# Side-chain changes in a minibinder against an Acinetobacter META domain-containing protein

The target is a META domain-containing protein from Acinetobacter.

Target sequence: MAACQSTPQPNNHKGQVKPTHRVQTPVVKKKVSPDGVQDIDWQITQINGHKAKFFNQWPTLSLNSTVKTVTGHTGCNRVFGRYTFDFSQKKLDMEVNAGHSSCDGALAQEAELVDSLQRIKRFQLVGNTLYLLDQSGQRLIQAEKK

Starting binder sequence: MSKEELLEEALKFLSKKDKKSFYKLIKRIGKLKKDFIEVLGEKEFKLFEKEYKSGRMSPRSAIIYLIRKLRAQ

Structure prediction before any mutation:
Amino acid sequence: MAACQSTPQPNNHKGQVKPTHRVQTPVVKKKVSPDGVQDIDWQITQINGHKAKFFNQWPTLSLNSTVKTVTGHTGCNRVFGRYTFDFSQKKLDMEVNAGHSSCDGALAQEAELVDSLQRIKRFQLVGNTLYLLDQSGQRLIQAEKK
Amino acid sequence: MSKEELLEEALKFLSKKDKKSFYKLIKRIGKLKKDFIEVLGEKEFKLFEKEYKSGRMSPRSAIIYLIRKLRAQ
């Protein structure tokens, strides 16, 4: 029974899928997914075990749940593509590409990032840190919520 | 060597998983430098070569980069 909507319930979702009225602020027009992964701007902080580097900007990643597209940046080129996502099984799979401009010094990070993104099969979310993993559970990417 | 032949070579290295593949890749890229320059252009290949020789690219990421660049031609 539970529940009461009233108090002990709206919450469990933290359980509440609600319009988020109590979180305030949010006079936000932007879609926000309750899963804590999609529709969030992620800054990539590690790629395949190596600290991410700034070039023209920090590398980033975002998943648009409305159209199921991934966008981001390698630090040199934009990243773009499509993804599939299953929150209950913690699955994430994407097919991405990046622009072809050449930025001196940024080639390794871009290459590692694009390769890693195409090998992701799972994810783990711990607080505001997102870990993206390959099929064996090896951590390929670490990102922080901006 | 043609663009398609270079792609075929790069894909072979991508499918290998042993430690010897790293040495074979380095040796092969050096042997194919002229061909890569002809297909990708000297400026593009020299930027890749500089970064690859700096030790900042893993063999796998280097192969993926070359594949992407070849396909963009």
């Amino acid at each position: 029974m539970a529940a009461c909507q009233s108090t002990p319930q709206p919450n469990n979702h933290k359980g509440q899928v609600k319009p988020t009225h109590r979180v305030q602020t949010p006079v936000v027009k932007k879609k926000v997914s309750p899963d804590g992964v999609q529709d969030i701007d992620w800054q990539i902080t590690q790629i395949n075990g190596h600290k991410a580097k700034f070039f023209n900007q920090w590398p980033t990643l975002s998943l648009n749940s409305t159209v199921k597209t991934v966008t981001g940046h390698t630090g040199c080129n934009r990243v773009f593509g499509r993804y599939t996502f299953d929150f209950s099984q913690k699955k994430l799979d994407m097919e991405v590409n990046a622009g072809h401009s050449s930025c001196d010094g940024a080639l390794a990070q871009e290459a590692e990032l694009v390769d890693s993104l195409q090998r992701i099969k799972r994810f783990q979310l711990v607080g505001n840190t997102l870990y993206l993993l390959d099929q064996s559970g090896q951590r390929l990417i670490q990102a922080e919520k901006k | 060597m043609s663009k398609e032949e270079l792609l075929e070579e790069a894909l072979k290295f991508l499918s290998k998983k042993d430690k010897k593949s790293f040495y074979k890749l380095i040796k092969r890229i050096g042997k194919l430098k002229k061909d890569f320059i002809e297909v990708l252009g000297e400026k593009e290949f020299k930027l890749f070569e500089k970064e690859y020789k700096s030790g900042r690219m893993s063999p796998r990421s280097a192969i993926i980069y070359l594949i992407r660049k070849l396909r963009a031609q």

All structures and binding outcomes described here are computational predictions, not laboratory measurements.

## 1. Glu51→Trp and Lys69→Thr

Compared with the starting binder, the design carrying Glu51→Trp and Lys69→Thr is probably a much weaker binder. Originally, Glu51 in the binder's third helix hydrogen-bonds to the backbone of the target's Leu107 and Ala108, while Lys69 in the fourth bonds to the target's Ser102 and His100 backbone. The variant has no reliable bound arrangement, and the two changes cannot be judged separately.

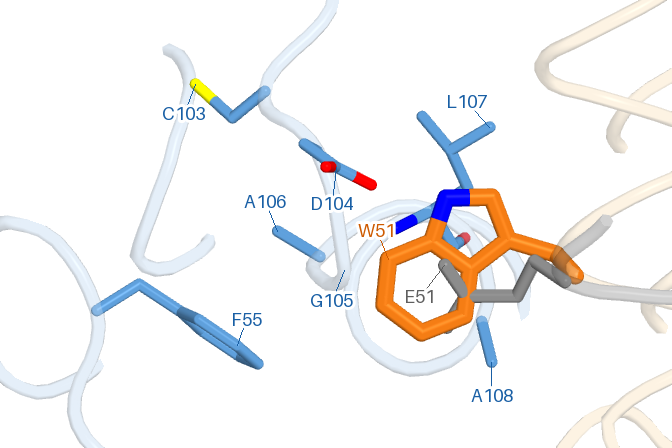
Glu51→Trp overlaid on the earlier pose near target residues Gly105 to Ala108, with the old side chain gray, the new one orange and the target blue. Throughout, dashed lines are the polar contacts of just the one model drawn; some don't hold up in repeat predictions, and the text doesn't count them.

## 2. Glu51→Lys

If Glu51→Lys is introduced alone, binding is predicted to weaken sharply. The model no longer places the binder with confidence. Glu51 meets the start of a target helix, where exposed backbone NH groups typically welcome a negative charge. Lysine is positive and cannot accept their hydrogen bonds, which may explain the loss.

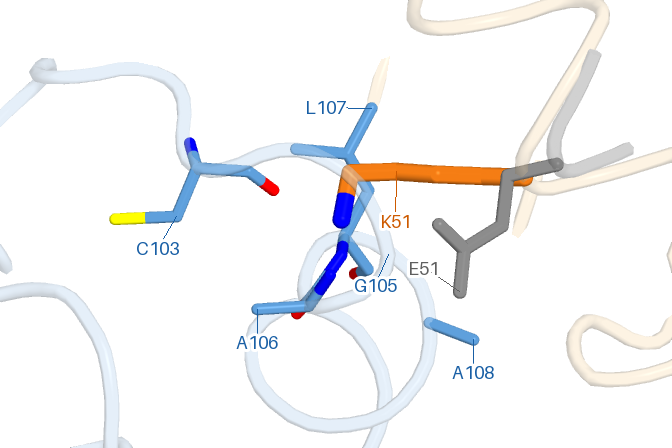
Glu51→Lys overlaid on the earlier pose, beside target residues Gly105 to Ala108.

## 3. Glu51→Ser

Glu51→Ser is likely a major setback, again leaving the binding geometry uncertain. Serine can accept hydrogen bonds, but it is uncharged and probably too short to reach the target backbone as glutamate does.

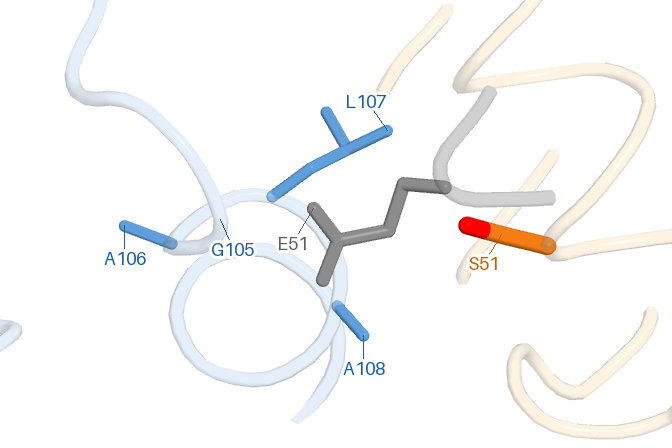
Glu51→Ser with target residues Gly105 to Ala108.

## 4. Lys24→Glu and Gly30→Lys

With Lys24→Glu and Gly30→Lys, the design probably binds about as well as the starting one, which is retained. Both positions lie in the binder's second helix and make no lasting contact with the target before or after, consistent with the neutral result.

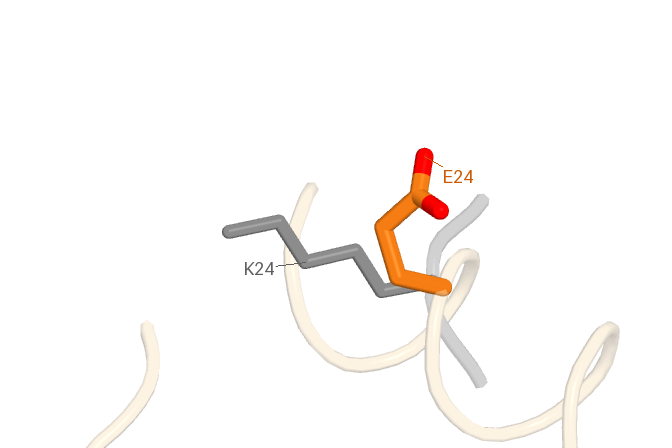
Lys24→Glu, with no target residue close enough to draw.

## 5. Leu47→Phe

Introducing Leu47→Phe is expected to weaken binding greatly. Leu47, in the binder's third helix, rests against the target's loop residue Asp104, whereas the variant yields no dependable complex. Both side chains are hydrophobic, so the larger, rigid ring may simply fit poorly against this loop.

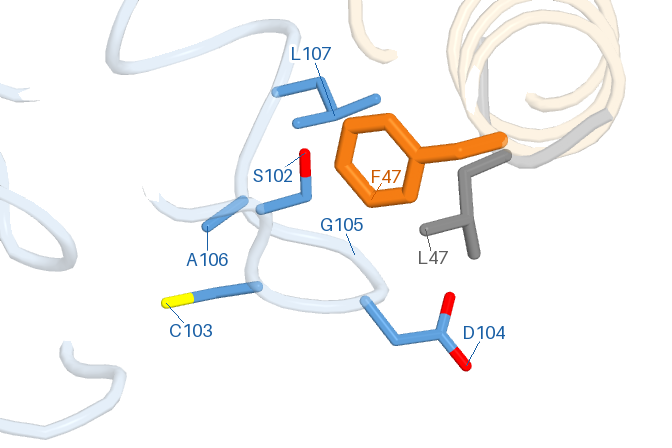
Leu47→Phe overlaid on the earlier pose, beside target residues Ser102 to Leu107.

## 6. Arg60→Lys

Arg60→Lys is likely a large improvement, and it is carried forward. Arg60, in the binder's fourth helix, forms a salt bridge with the target's Asp115 but also lies near the like-charged Arg119. Lysine loses the bridge and remains near Arg119.

Elsewhere, the binder's Glu51 gains a hydrogen bond to the backbone of target Ala106, and its Ile64 now meets target Ala111. The binder's Ser58 loses its bonds to target Glu112, and its Ser61 leaves Ala111. The slimmer lysine may let the binder settle more favorably around Glu51, although the contacts at position 60 do not themselves explain the gain.

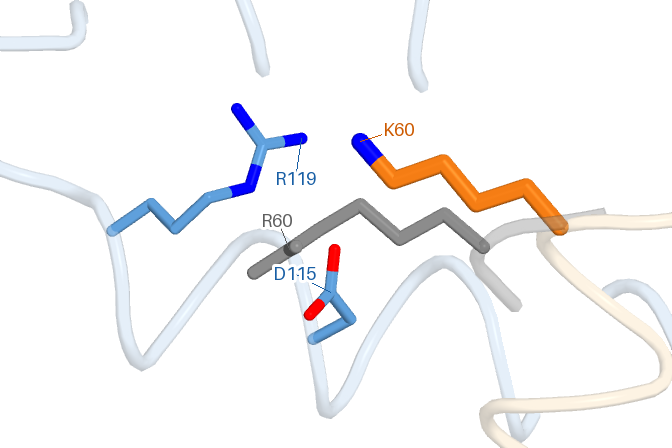
Arg60→Lys with the target's Asp115 and Arg119.

## 7. Leu47→Lys and Glu51→Lys

Against the best design so far, the variant with Leu47→Lys and Glu51→Lys probably binds far more weakly. Before the changes, Leu47 touches the target's Ser102 and Asp104, and Glu51 bonds to the target backbone at all four residues from Gly105 to Ala108. Afterwards, no trustworthy pose emerges. Glu51→Lys is already damaging alone, so little can be concluded about lysine at 47.

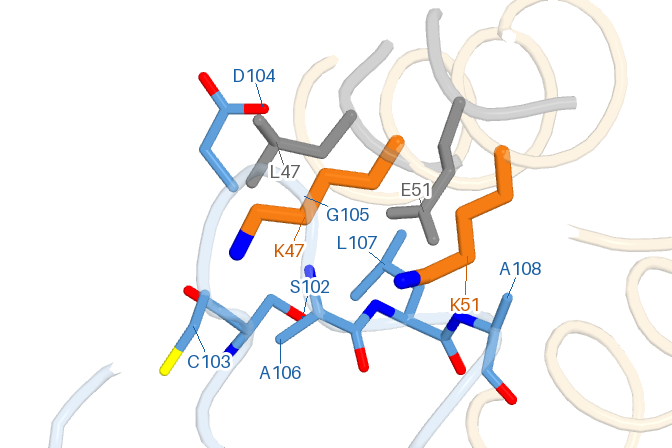
Leu47→Lys and Glu51→Lys overlaid on the earlier pose, along target residues Ser102 to Ala108.

## 8. Glu44→Asn and Ser61→Arg

If Glu44→Asn and Ser61→Arg are introduced, predicted binding falls steeply. Glu44, in the binder's third helix, hydrogen-bonds to the target's Ser102, and Ser61, in the fourth, to the target's Glu112. The variant cannot be positioned reliably. Arginine could in principle pair with Glu112 but may be too bulky here; alternatively, asparagine may fall short of Ser102.

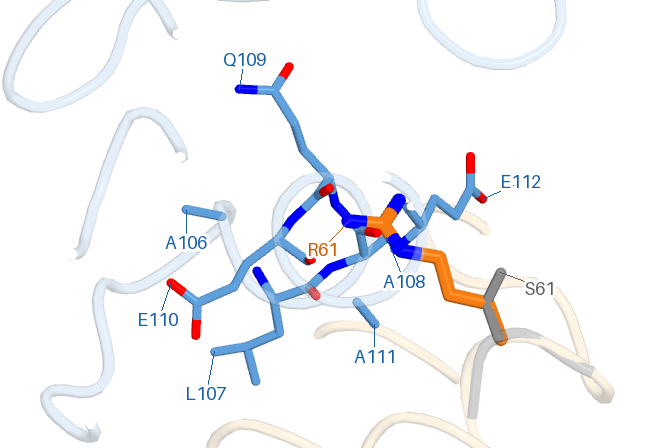
Ser61→Arg overlaid on the earlier pose, beside target residues Ala106 to Glu112.

## 9. Arg68→His

Arg68→His is likely a severe setback. From the binder's fourth helix, Arg68 forms a salt bridge with the target's Glu110 and hydrogen-bonds to the backbone of its Ala98 and Gly99. With histidine, the complex is poorly defined. Being shorter and mostly neutral, histidine presumably cannot serve both sites.

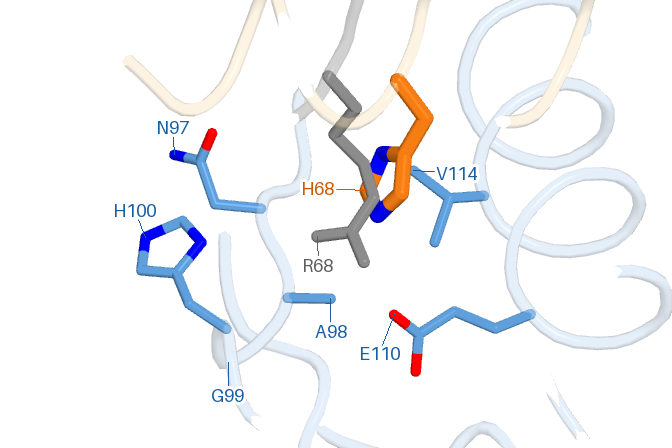
Arg68→His with target residues including Ala98, Gly99, Glu110 and Val114.

## 10. Ala10→Ile

The Ala10→Ile variant is probably a stronger binder than the best design so far, and it takes that place. Neither residue at this position in the binder's first helix steadily touches the target, so contacts do not explain the gain. Better hydrophobic packing within the binder is one possibility.

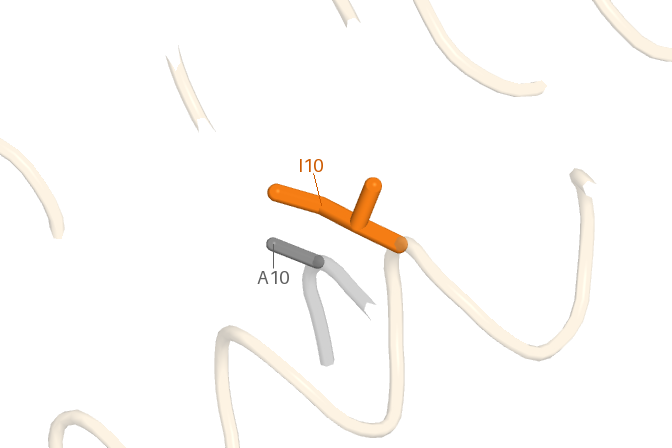
Ala10→Ile, with no target residue within drawing range.

## 11. Phe13→Asn and Gln73→Arg

Adding Phe13→Asn and Gln73→Arg is predicted to improve binding, and both are kept. Position 13 lies in the binder's first helix and position 73 at its C-terminus, and neither engages the target consistently before or after. The binder's Lys60 is no longer close to the target's Arg119, which may relieve some repulsion. Neither change can be credited individually.

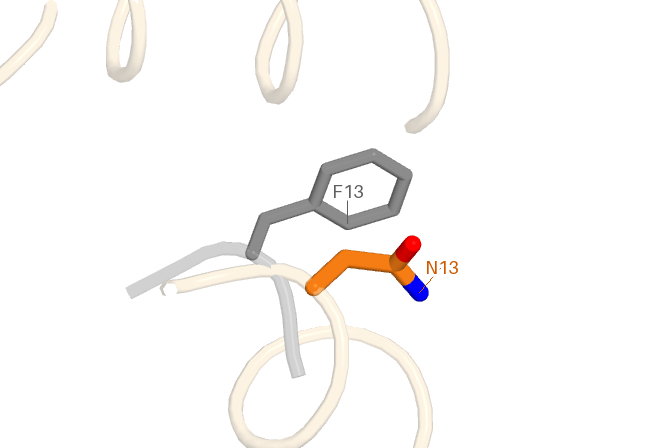
Phe13→Asn, with no target residue near enough to show.

## 12. Tyr65→Ile

Tyr65→Ile is likely a substantial step backward. Tyr65, in the binder's fourth helix, lies against the target's Leu107, and isoleucine touches both Leu107 and Ala111. However, the binder's Glu51 loses its bond to the target's Gly105 backbone, and its Ser61 and Arg68 lose packing against target Glu112 and Glu110, respectively. The binder's Arg56 also approaches the like-charged target Lys53. Tyrosine may therefore help hold the surrounding interface in position.

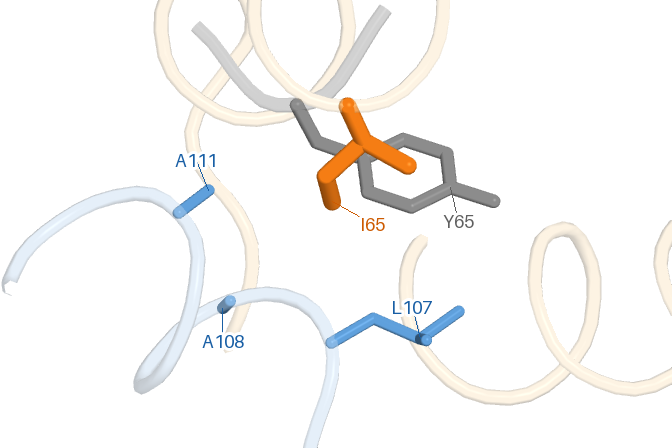
Tyr65→Ile with the target's Leu107, Ala108 and Ala111.

## 13. Glu51→Gln and Ile64→Asp

With Glu51→Gln and Ile64→Asp, the design probably binds much more weakly than the best design so far. No convincing complex is predicted. Glutamine keeps glutamate's length but lacks its charge for the target backbone. Ile64 sits against the target's Ala111 and Asp115, where aspartate would replace a nonpolar surface with a potentially repulsive charge. Either change, or both, could be responsible.

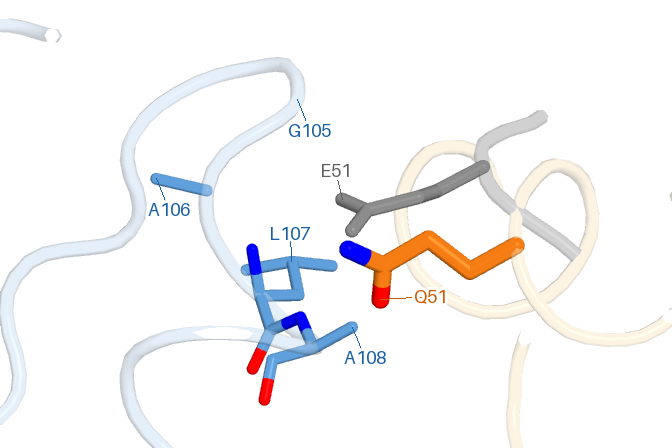
Glu51→Gln overlaid on the earlier pose, beside target residues Gly105 to Ala108.

## 14. Glu51→Val

If Glu51→Val is introduced, binding is expected to deteriorate markedly, and the binder's placement becomes uncertain. Glu51 both touches the target's Gly105 and Leu107 and bonds to the backbone there. Valine offers only nonpolar contact, which apparently cannot substitute for the hydrogen bonds.

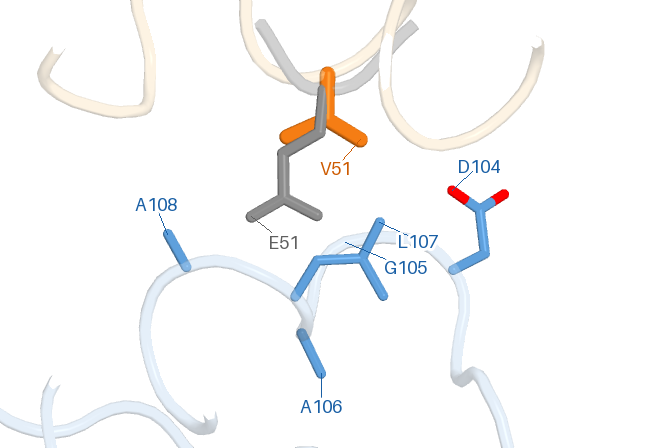
Glu51→Val overlaid on the earlier pose, beside target residues Asp104 to Ala108.

## 15. Glu44→Thr and Lys69→Gly

Together, Glu44→Thr and Lys69→Gly are likely a large setback, with no well-supported binding mode. Glu44 bonds to the target's Ser102, while Lys69 by now only grazes its His100 and Ser102. Threonine may be too short to keep the bond, and glycine may destabilize the binder's fourth helix; their effects are not separated.

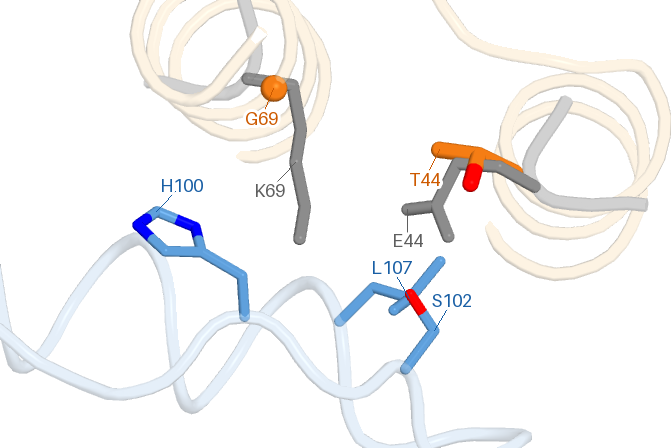
Glu44→Thr and Lys69→Gly overlaid on the earlier pose, with the target's His100, Ser102 and Leu107.

## 16. Glu51→Arg

Relative to the best design so far, the Glu51→Arg variant is probably a far weaker binder. Glutamate's bonds to the target's Gly105 to Ala108 give way to an unresolved pose. Arginine is long and polar, but it donates hydrogen bonds where the target appears to need an acceptor.

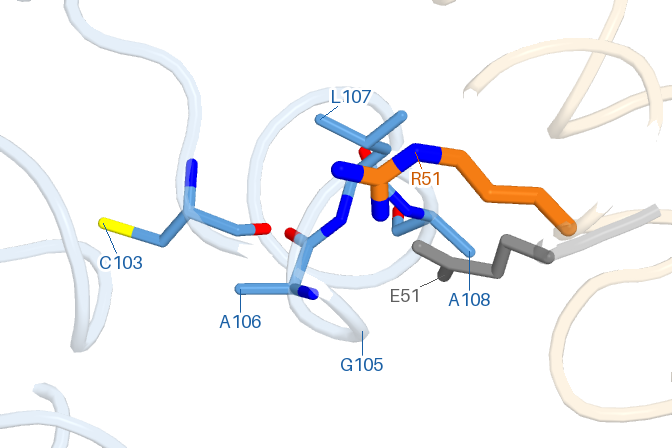
Glu51→Arg overlaid on the earlier pose, beside target residues Gly105 to Ala108.

## 17. Leu47→Lys and Glu51→Lys

Applied to the current background, Leu47→Lys and Glu51→Lys are again predicted to weaken binding greatly. Leu47 starts against the target's Asp104 and Glu51 against the adjacent backbone, but the variant has no credible bound structure. The changes kept since design 7 evidently do not compensate.

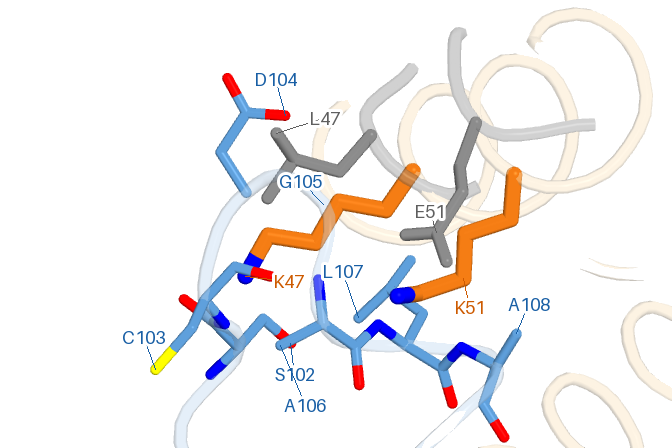
Leu47→Lys and Glu51→Lys overlaid on the earlier pose, with target residues Ser102 to Ala108.

## 18. Tyr65→Leu

Tyr65→Leu is likely a considerable setback. Like isoleucine, leucine retains contact with the target's Leu107 and adds Ala111, and here the binder's Glu44 and Leu47 also gain packing against target Ser102. Yet the binder's Glu51 again loses its bond to the target's Gly105 backbone. This shared loss suggests that the aromatic side chain supports a geometry that extra contacts cannot replace.

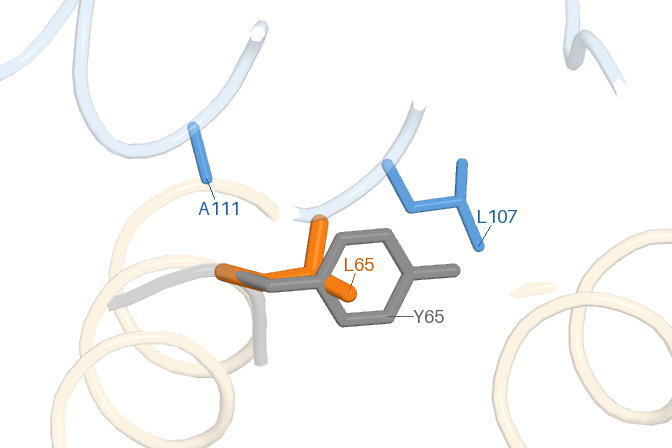
Tyr65→Leu with the target's Leu107 and Ala111.

## What the target favors

The best design overall is design 11, which carries Ala10→Ile, Phe13→Asn, Arg60→Lys and Gln73→Arg. It has a confidently modelled interface and is predicted to bind far better than the starting binder.

Final binder sequence: MSKEELLEEILKNLSKKDKKSFYKLIKRIGKLKKDFIEVLGEKEFKLFEKEYKSGRMSPKSAIIYLIRKLRAR

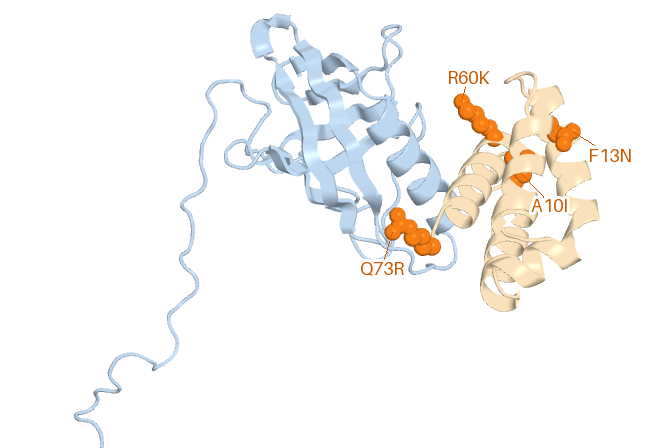
The final complex, with the target pale blue, the binder pale orange and side chains that differ from the start as orange spheres.

The predictions favor, most consistently, glutamate at binder position 51, accepting hydrogen bonds from the target backbone between Gly105 and Ala108. They also favor arginine at 68, linking the target's Glu110 and Gly99, tyrosine at 65 against target Leu107, and leucine at 47 against target Asp104. At 60, lysine is preferred to arginine despite the lost salt bridge.

The binder's Glu44 and Ser61, bonding to target Ser102 and Glu112, and its Ile64, against target Ala111 and Asp115, appear worth preserving, although each is changed only alongside another residue. The binder's Lys50 pairs with target Asp104, and its Met57 covers target Leu107 and Ala108, but neither is tested.

The predictions argue against short, nonpolar or positive side chains at binder position 51, phenylalanine at 47, isoleucine or leucine at 65, and histidine at 68. They favor keeping this central set of contacts intact and seeking gains at its edge or elsewhere in the binder.